# Mutating a nanobody against SoxS

The patch of SoxS covered by this nanobody is mostly helical. It combines exposed tyrosine, tryptophan and leucine side chains with acidic and other polar groups, plus a serine in a loop. Every structure and outcome here is a prediction, with no measurement behind it.

Target sequence: MRRRCLPLLAALAAPRARAEEAVASFVMLERHDCPWCRRWLREVGEPAWNGSDLGRRAPLRRVDVAQDLPEDLRHLTAWRFTPTFVLFANGREVGRIIGYQADYFFWQQAEALLARLPPDSNRRDAR

Starting nanobody: DVQLQASGGGSVQAGGSLRLSCVASQNLSSRWFLGWYRQVPGSQRERVALIYREITSYAGSVEGRFTISRDNAKNSIYLQMNNLKPEDSAVYYCRAMSGSEYWGQGTQVTVSS

Modelled complex:
Amino acid sequence: MRRRCLPLLAALAAPRARAEEAVASFVMLERHDCPWCRRWLREVGEPAWNGSDLGRRAPLRRVDVAQDLPEDLRHLTAWRFTPTFVLFANGREVGRIIGYQADYFFWQQAEALLARLPPDSNRRDAR
Amino acid sequence: DVQLQASGGGSVQAGGSLRLSCVASQNLSSRWFLGWYRQVPGSQRERVALIYREITSYAGSVEGRFTISRDNAKNSIYLQMNNLKPEDSAVYYCRAMSGSEYWGQGTQVTVSS
């Protein structure tokens, strides 16, 4: 008989009150004069992202890299191409999608990237 | 080579509902990128909804009113459209993508005020 309690815990202690406050955001580093940024906006776009299962977990935040970066992103480095999408969770970078080629590649990359987040508090057990 | 047959369009009054269906000539797996698009004359075809594996996404104008779903056993995808508005009037096309791109022939939705 297998005891599945992998757990943990507990431990964690999961400070109960914060389980659903794991905050993620999906930062799009863009420029106004970037053709691939405009193509992403046309073919995917902010409403479609924010209305997706992925976007509800990590809402889009658009950042124009031609301006000073917001203070909470001032340490962000190493973008050479726009668009670049950076997934943050709890203030830490989880990973990136560099550039845009086509909508289906983008969605595949985004799914893989968000799979690195902790399970959503809304849980998939209802599926 | 996949053929897609869209159906379920028609005329309804604002506030009404319609359910669009799209049947594929071959099996579709969860790895297929599936979607519904719509087009009014003179405009580019615009994405309404997509489904890929467990991911769904909707255009902002239809969020909360439209639901995309699939039935892999019937090689079908669906678009349930509730609380329809006149601006939803368009020809609706289904799209299936897995390396190659396939489009249905379209089904007309007309919503009268």

Residues are numbered sequentially along each chain, without an antibody numbering scheme. Each trial mutated the template, meaning the best design so far.

## Trial 1: I55->Q and R95->S

I55 lay in the nanobody's CDR2 loop and R95 in CDR3. The starting design had no reliable pose, so neither had known contacts. The variant was predicted to bind less tightly than the template. It also lacked a trustworthy pose, leaving the decline unexplained.

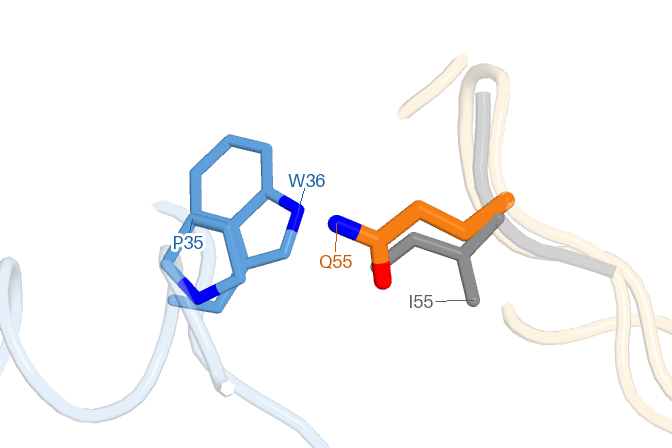
I55->Q near target P35 and W36, with the old binder overlaid on the new pose (old side chain gray, new orange, target residues blue). The close-ups each come from a single predicted structure, whose polar contacts are dashed; the text follows the consensus of the predictions, so the two can differ.

## Trial 2: Y52->L and I55->M

Both CDR2 residues still had unknown contacts. When these mutations were introduced, predicted binding improved.

A credible pose emerged: L52 rested against target W107, Q108 and E111, and M55 against target L54 and W107. These nonpolar side chains probably suited the broad tryptophan ring, though their contributions could not be separated. The variant became the template.

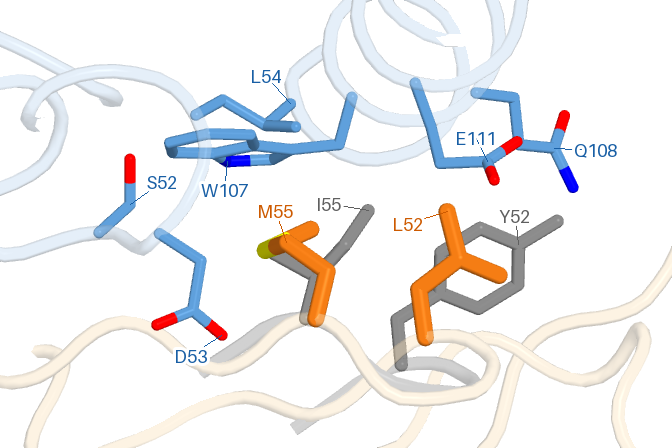
Y52->L and I55->M with target S52, D53, L54, W107, Q108 and E111.

## Trial 3: F33->V and T56->H

F33 in CDR1 lay against target Y104 and W107, while T56 in CDR2 hydrogen-bonded through its backbone to target D53. Once both were replaced, the modelled interaction strengthened greatly.

V33 touched only Y104. H56 kept the backbone bonds and added a side-chain bond to D53. Elsewhere, binder R31 gained a backbone hydrogen bond to target Q108, and binder S57 left W107. Less bulk at 33, the histidine's extra bond, or both may have seated the loops better. Both mutations were carried forward.

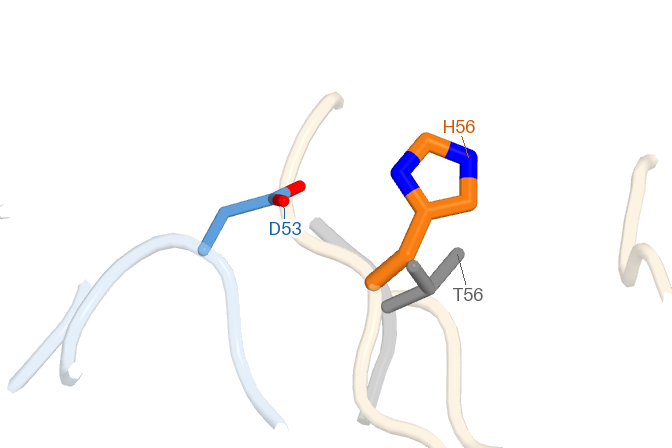
T56->H beside target D53.

## Trial 4: Y58->L and S98->D

Y58 in CDR2 shared a backbone hydrogen bond with target G51, and S98 in CDR3 grazed target Y104 and Q108. Relative to the template, computed affinity was neither appreciably raised nor lowered.

L58 preserved the backbone bond, suggesting the ring was dispensable. D98 hydrogen-bonded to Q108 without a net benefit for the pair. The template stayed.

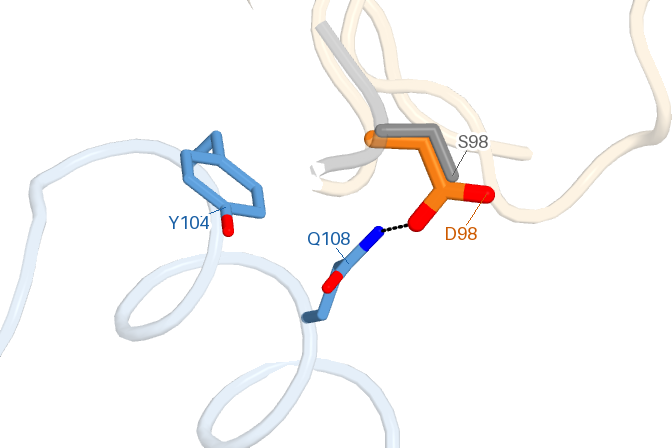
S98->D with target Y104 and Q108.

## Trial 5: L50->E and Y58->Q

In CDR2, L50 leaned on target W107 and Y58 bonded to the backbone of target G51. Predicted affinity after these mutations stood far below the template's.

No dependable pose remained. Burying a carboxylate against tryptophan is a plausible cause, although Q58 may have contributed.

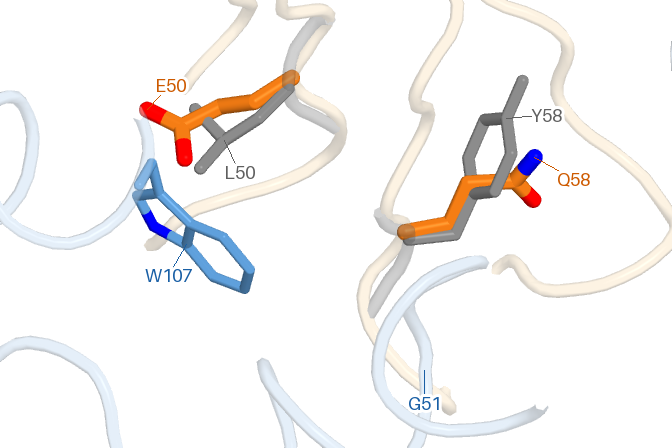
L50->E and Y58->Q overlaid on the template's pose, with target G51 and W107.

## Trial 6: Y58->G and G99->D

Y58 held its backbone bond to target G51, while G99 in CDR3 just brushed target Y104. This variant was expected to lose much of its affinity.

It could not be placed with confidence. Glycine may have loosened CDR2, or aspartate may have crowded Y104.

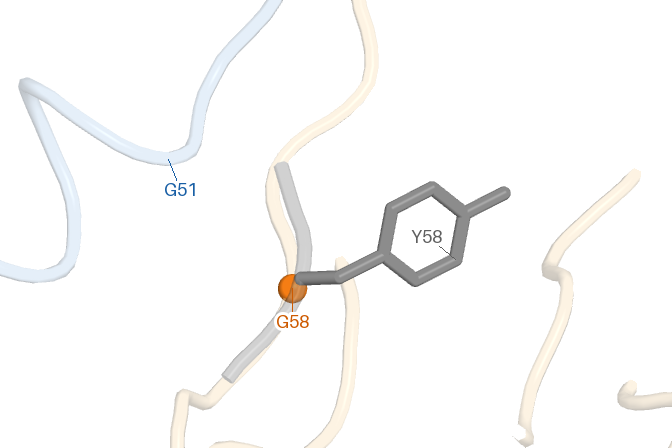
Y58->G beside target G51.

## Trial 7: V33->S and S57->W

V33 contacted target Y104. S57 in CDR2 hydrogen-bonded to the backbone of target A48 and touched target S52. The variant was predicted to bind far less tightly than the template.

Its pose was uncertain. Serine offers an aromatic ring little nonpolar surface, and tryptophan may have been too large at 57.

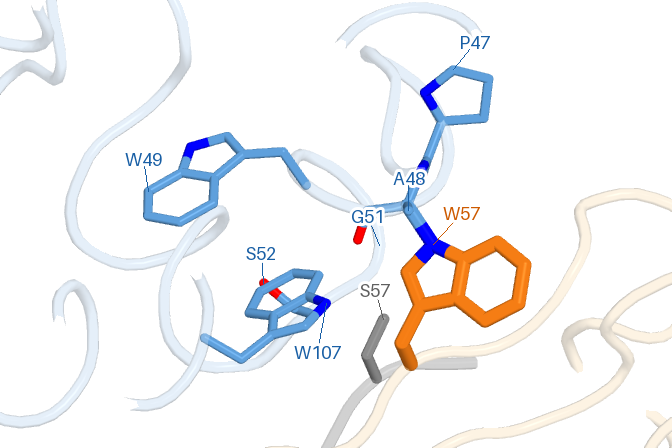
S57->W with target P47, A48, W49, G51, S52 and W107.

## Trial 8: R31->S and L50->D

R31 in CDR1 made a backbone hydrogen bond to target Q108, and L50 sat against target W107. With both mutations introduced, modelled binding declined sharply.

The pose became unreliable. Both acids tried at 50 had now fared badly, consistent with W107 preferring a nonpolar neighbour, though neither was tested alone.

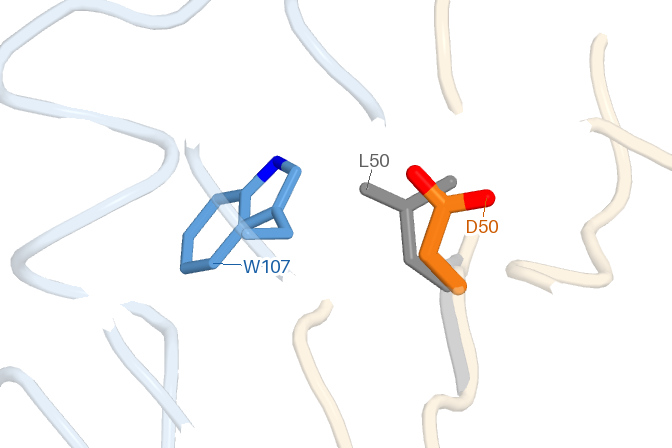
L50->D overlaid on the template's pose, beside target W107.

## Trial 9: R31->Y and G99->A

R31's backbone bonded to target Q108, and G99 lay at the edge of target Y104. Once they were exchanged, the predicted interaction weakened greatly.

No convincing pose was found. Position 99 may lack room even for a methyl group, or the loss of arginine may have been responsible.

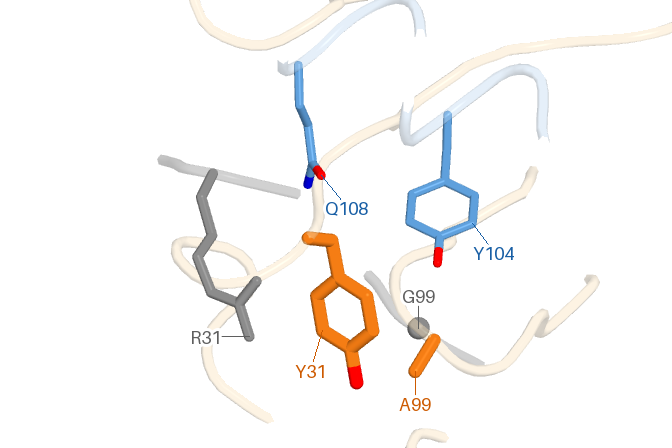
R31->Y and G99->A overlaid on the template's pose, with target Y104 and Q108.

## Trial 10: R31->H and R95->K

Consider replacing two arginines: R31, bonded to target Q108, and R95, which formed a salt bridge with target D103. Computed affinity was greatly lowered relative to the template.

H31 kept the backbone bond, but K95 scarcely reached D103. Lysine retains the charge without arginine's reach or forked hydrogen-bonding group, so the lost bridge is a likely contributor.

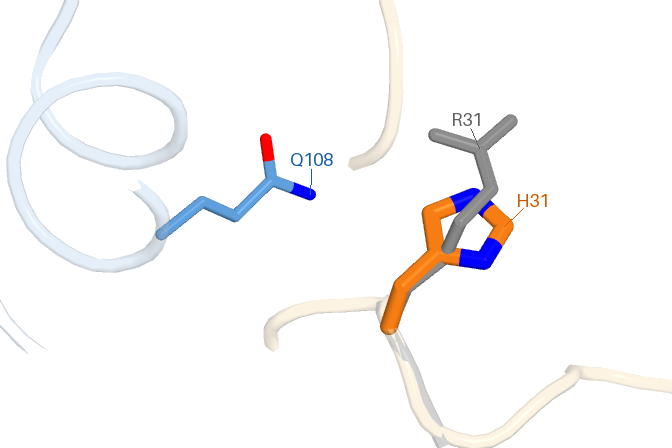
R31->H beside target Q108.

## Trial 11: R31->K and H56->N

R31 bonded to target Q108, while H56 held target D53 through both backbone and side chain. Predicted affinity after the mutations stood below the template's.

K31 and N56 retained the backbone bonds, but the side-chain bond to D53 vanished, which may explain the decline. Every variant replacing R31 had also fared worse, always alongside another mutation, and its backbone contact does not explain why arginine would matter.

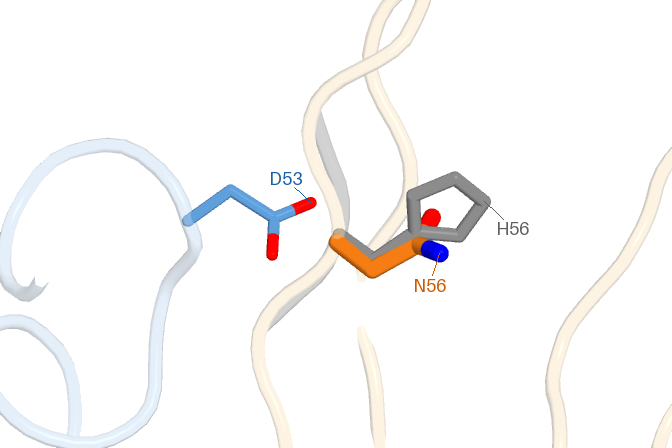
H56->N beside target D53.

## Trial 12: M97->V and S98->N

In CDR3, M97 rested on target Y104, and S98 lightly touched target Y104 and Q108. The variant was expected to gain affinity.

V97 maintained the Y104 contact, and N98 hydrogen-bonded to Q108. Since D98 had also bonded there without a net gain, the benefit may have come from the neutral amide or from valine stiffening the loop. This became the template.

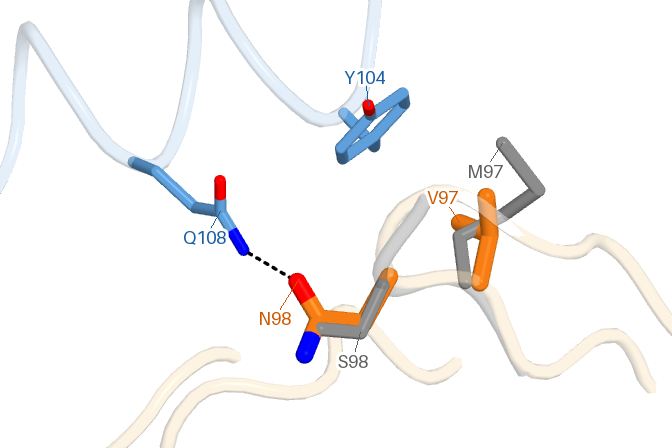
M97->V and S98->N with target Y104 and Q108.

## Trial 13: H56->E and Y58->E

H56 was hydrogen-bonded to target D53, and Y58 to target G51. The variant was predicted to bind much less tightly than the template.

It had no reliable pose. Two new negative charges near D53 probably introduced repulsion where histidine had supplied a bond.

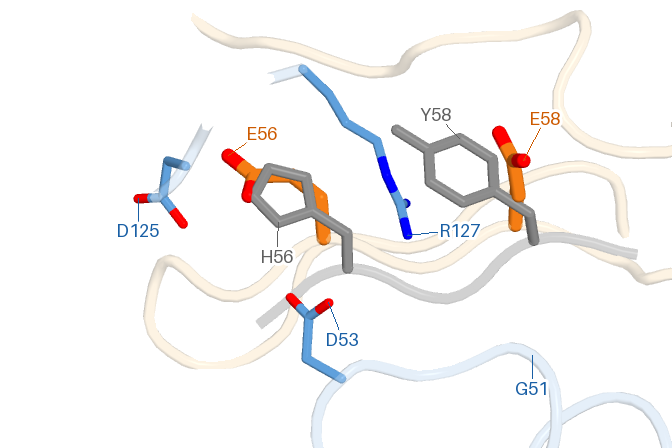
H56->E and Y58->E overlaid on the template's pose, with target G51, D53, D125 and R127.

## Trial 14: S57->F and Y58->M

S57 bonded to target A48 and touched target S52, while Y58 paired with the backbone of target G51. When these mutations were introduced, modelled binding held roughly steady.

F57 spread across target A48, G51 and S52, and M58 kept the backbone bond. Binder framework residue R47 traded its A48 contact for hydrogen bonds to the backbones of target E43 and V44, while binder H56 lost its side-chain bond to target D53. Gains and losses apparently cancelled, and the template stayed.

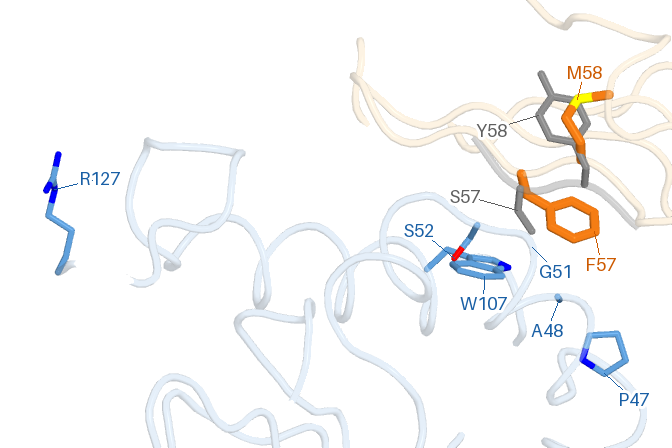
S57->F and Y58->M with target P47, A48, G51, S52, W107 and R127.

## Trial 15: S57->I and V97->I

S57 contacted target A48 and S52, and V97 lay on target Y104. Once both became isoleucine, the computed interaction weakened greatly.

The pose shifted, with I57 meeting target W107 and I97 still on Y104. Binder V33 moved from Y104 to target Q108, and binder Y37 bonded to target D103. The nanobody lost R31's bond to Q108 and R47's contact with A48. Either larger side chain might have forced the rearrangement.

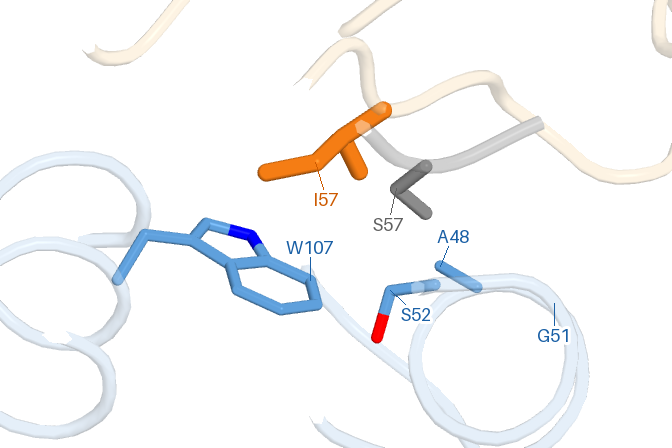
S57->I with target A48, G51, S52 and W107.

## Trial 16: R53->N and S57->F

R53 in CDR2 lay against target E111 and formed a salt bridge with it, while S57 contacted target A48 and S52. Relative to the template, predicted affinity was sharply lowered.

N53 hardly reached E111, and F57 touched A48 and S52 in a shifted pose. Binder R47 left A48, H56 lost its side-chain bond to target D53, and Y58 lost its bond to target G51. Because F57 had been tolerated alongside M58, the missing salt bridge is the likelier cause.

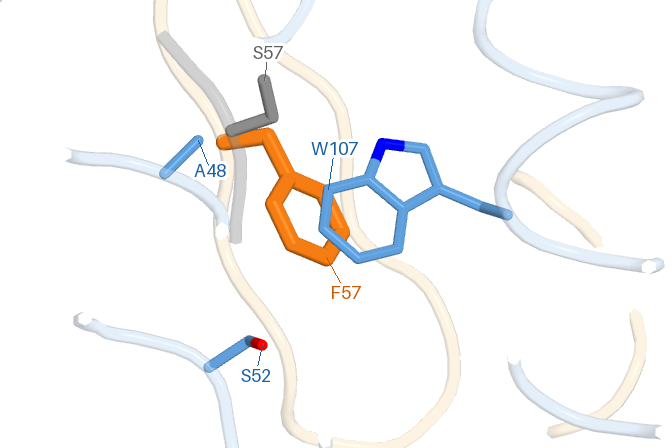
S57->F with target A48, S52 and W107, the old binder overlaid on the new pose.

## What SoxS wants from a binder

The best design came from trial 12 and carried F33->V, Y52->L, I55->M, T56->H, M97->V and S98->N. It had a confidently modelled interface and was predicted to bind far better than the start.

Final nanobody: DVQLQASGGGSVQAGGSLRLSCVASQNLSSRWVLGWYRQVPGSQRERVALILREMHSYAGSVEGRFTISRDNAKNSIYLQMNNLKPEDSAVYYCRAVNGSEYWGQGTQVTVSS

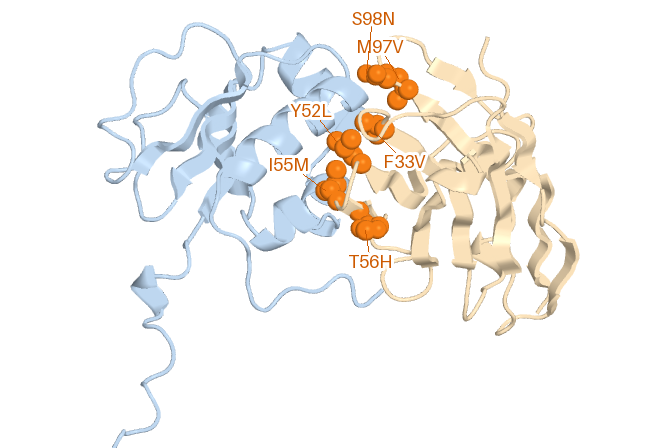
The final complex, with SoxS pale blue, the nanobody pale orange and side chains that differ from the start as orange spheres.

The predictions favor a nonpolar centre: binder L50, L52 and M55 around target W107, and compact valines at 33 and 97 against target Y104. Around it, they favor arginines at binder 53 and 95 for target E111 and D103, histidine at 56 for target D53, and asparagine at 98 for target Q108. Binder E63 adds an untested salt bridge with target R56.

The predictions also support keeping the binder's R31 and G99, whose backbones bond to target Q108 and Y104 in the final model. Serine suits binder position 57, though phenylalanine was tolerated in one pairing, and position 58 accepted tyrosine, leucine or methionine.

They argue against acids facing target W107 or D53, shortening the salt-bridging arginines, putting glycine, glutamine or glutamate at binder 58, and adding bulk at 99. Because every mutation came with a partner, these single-position preferences remain inferences.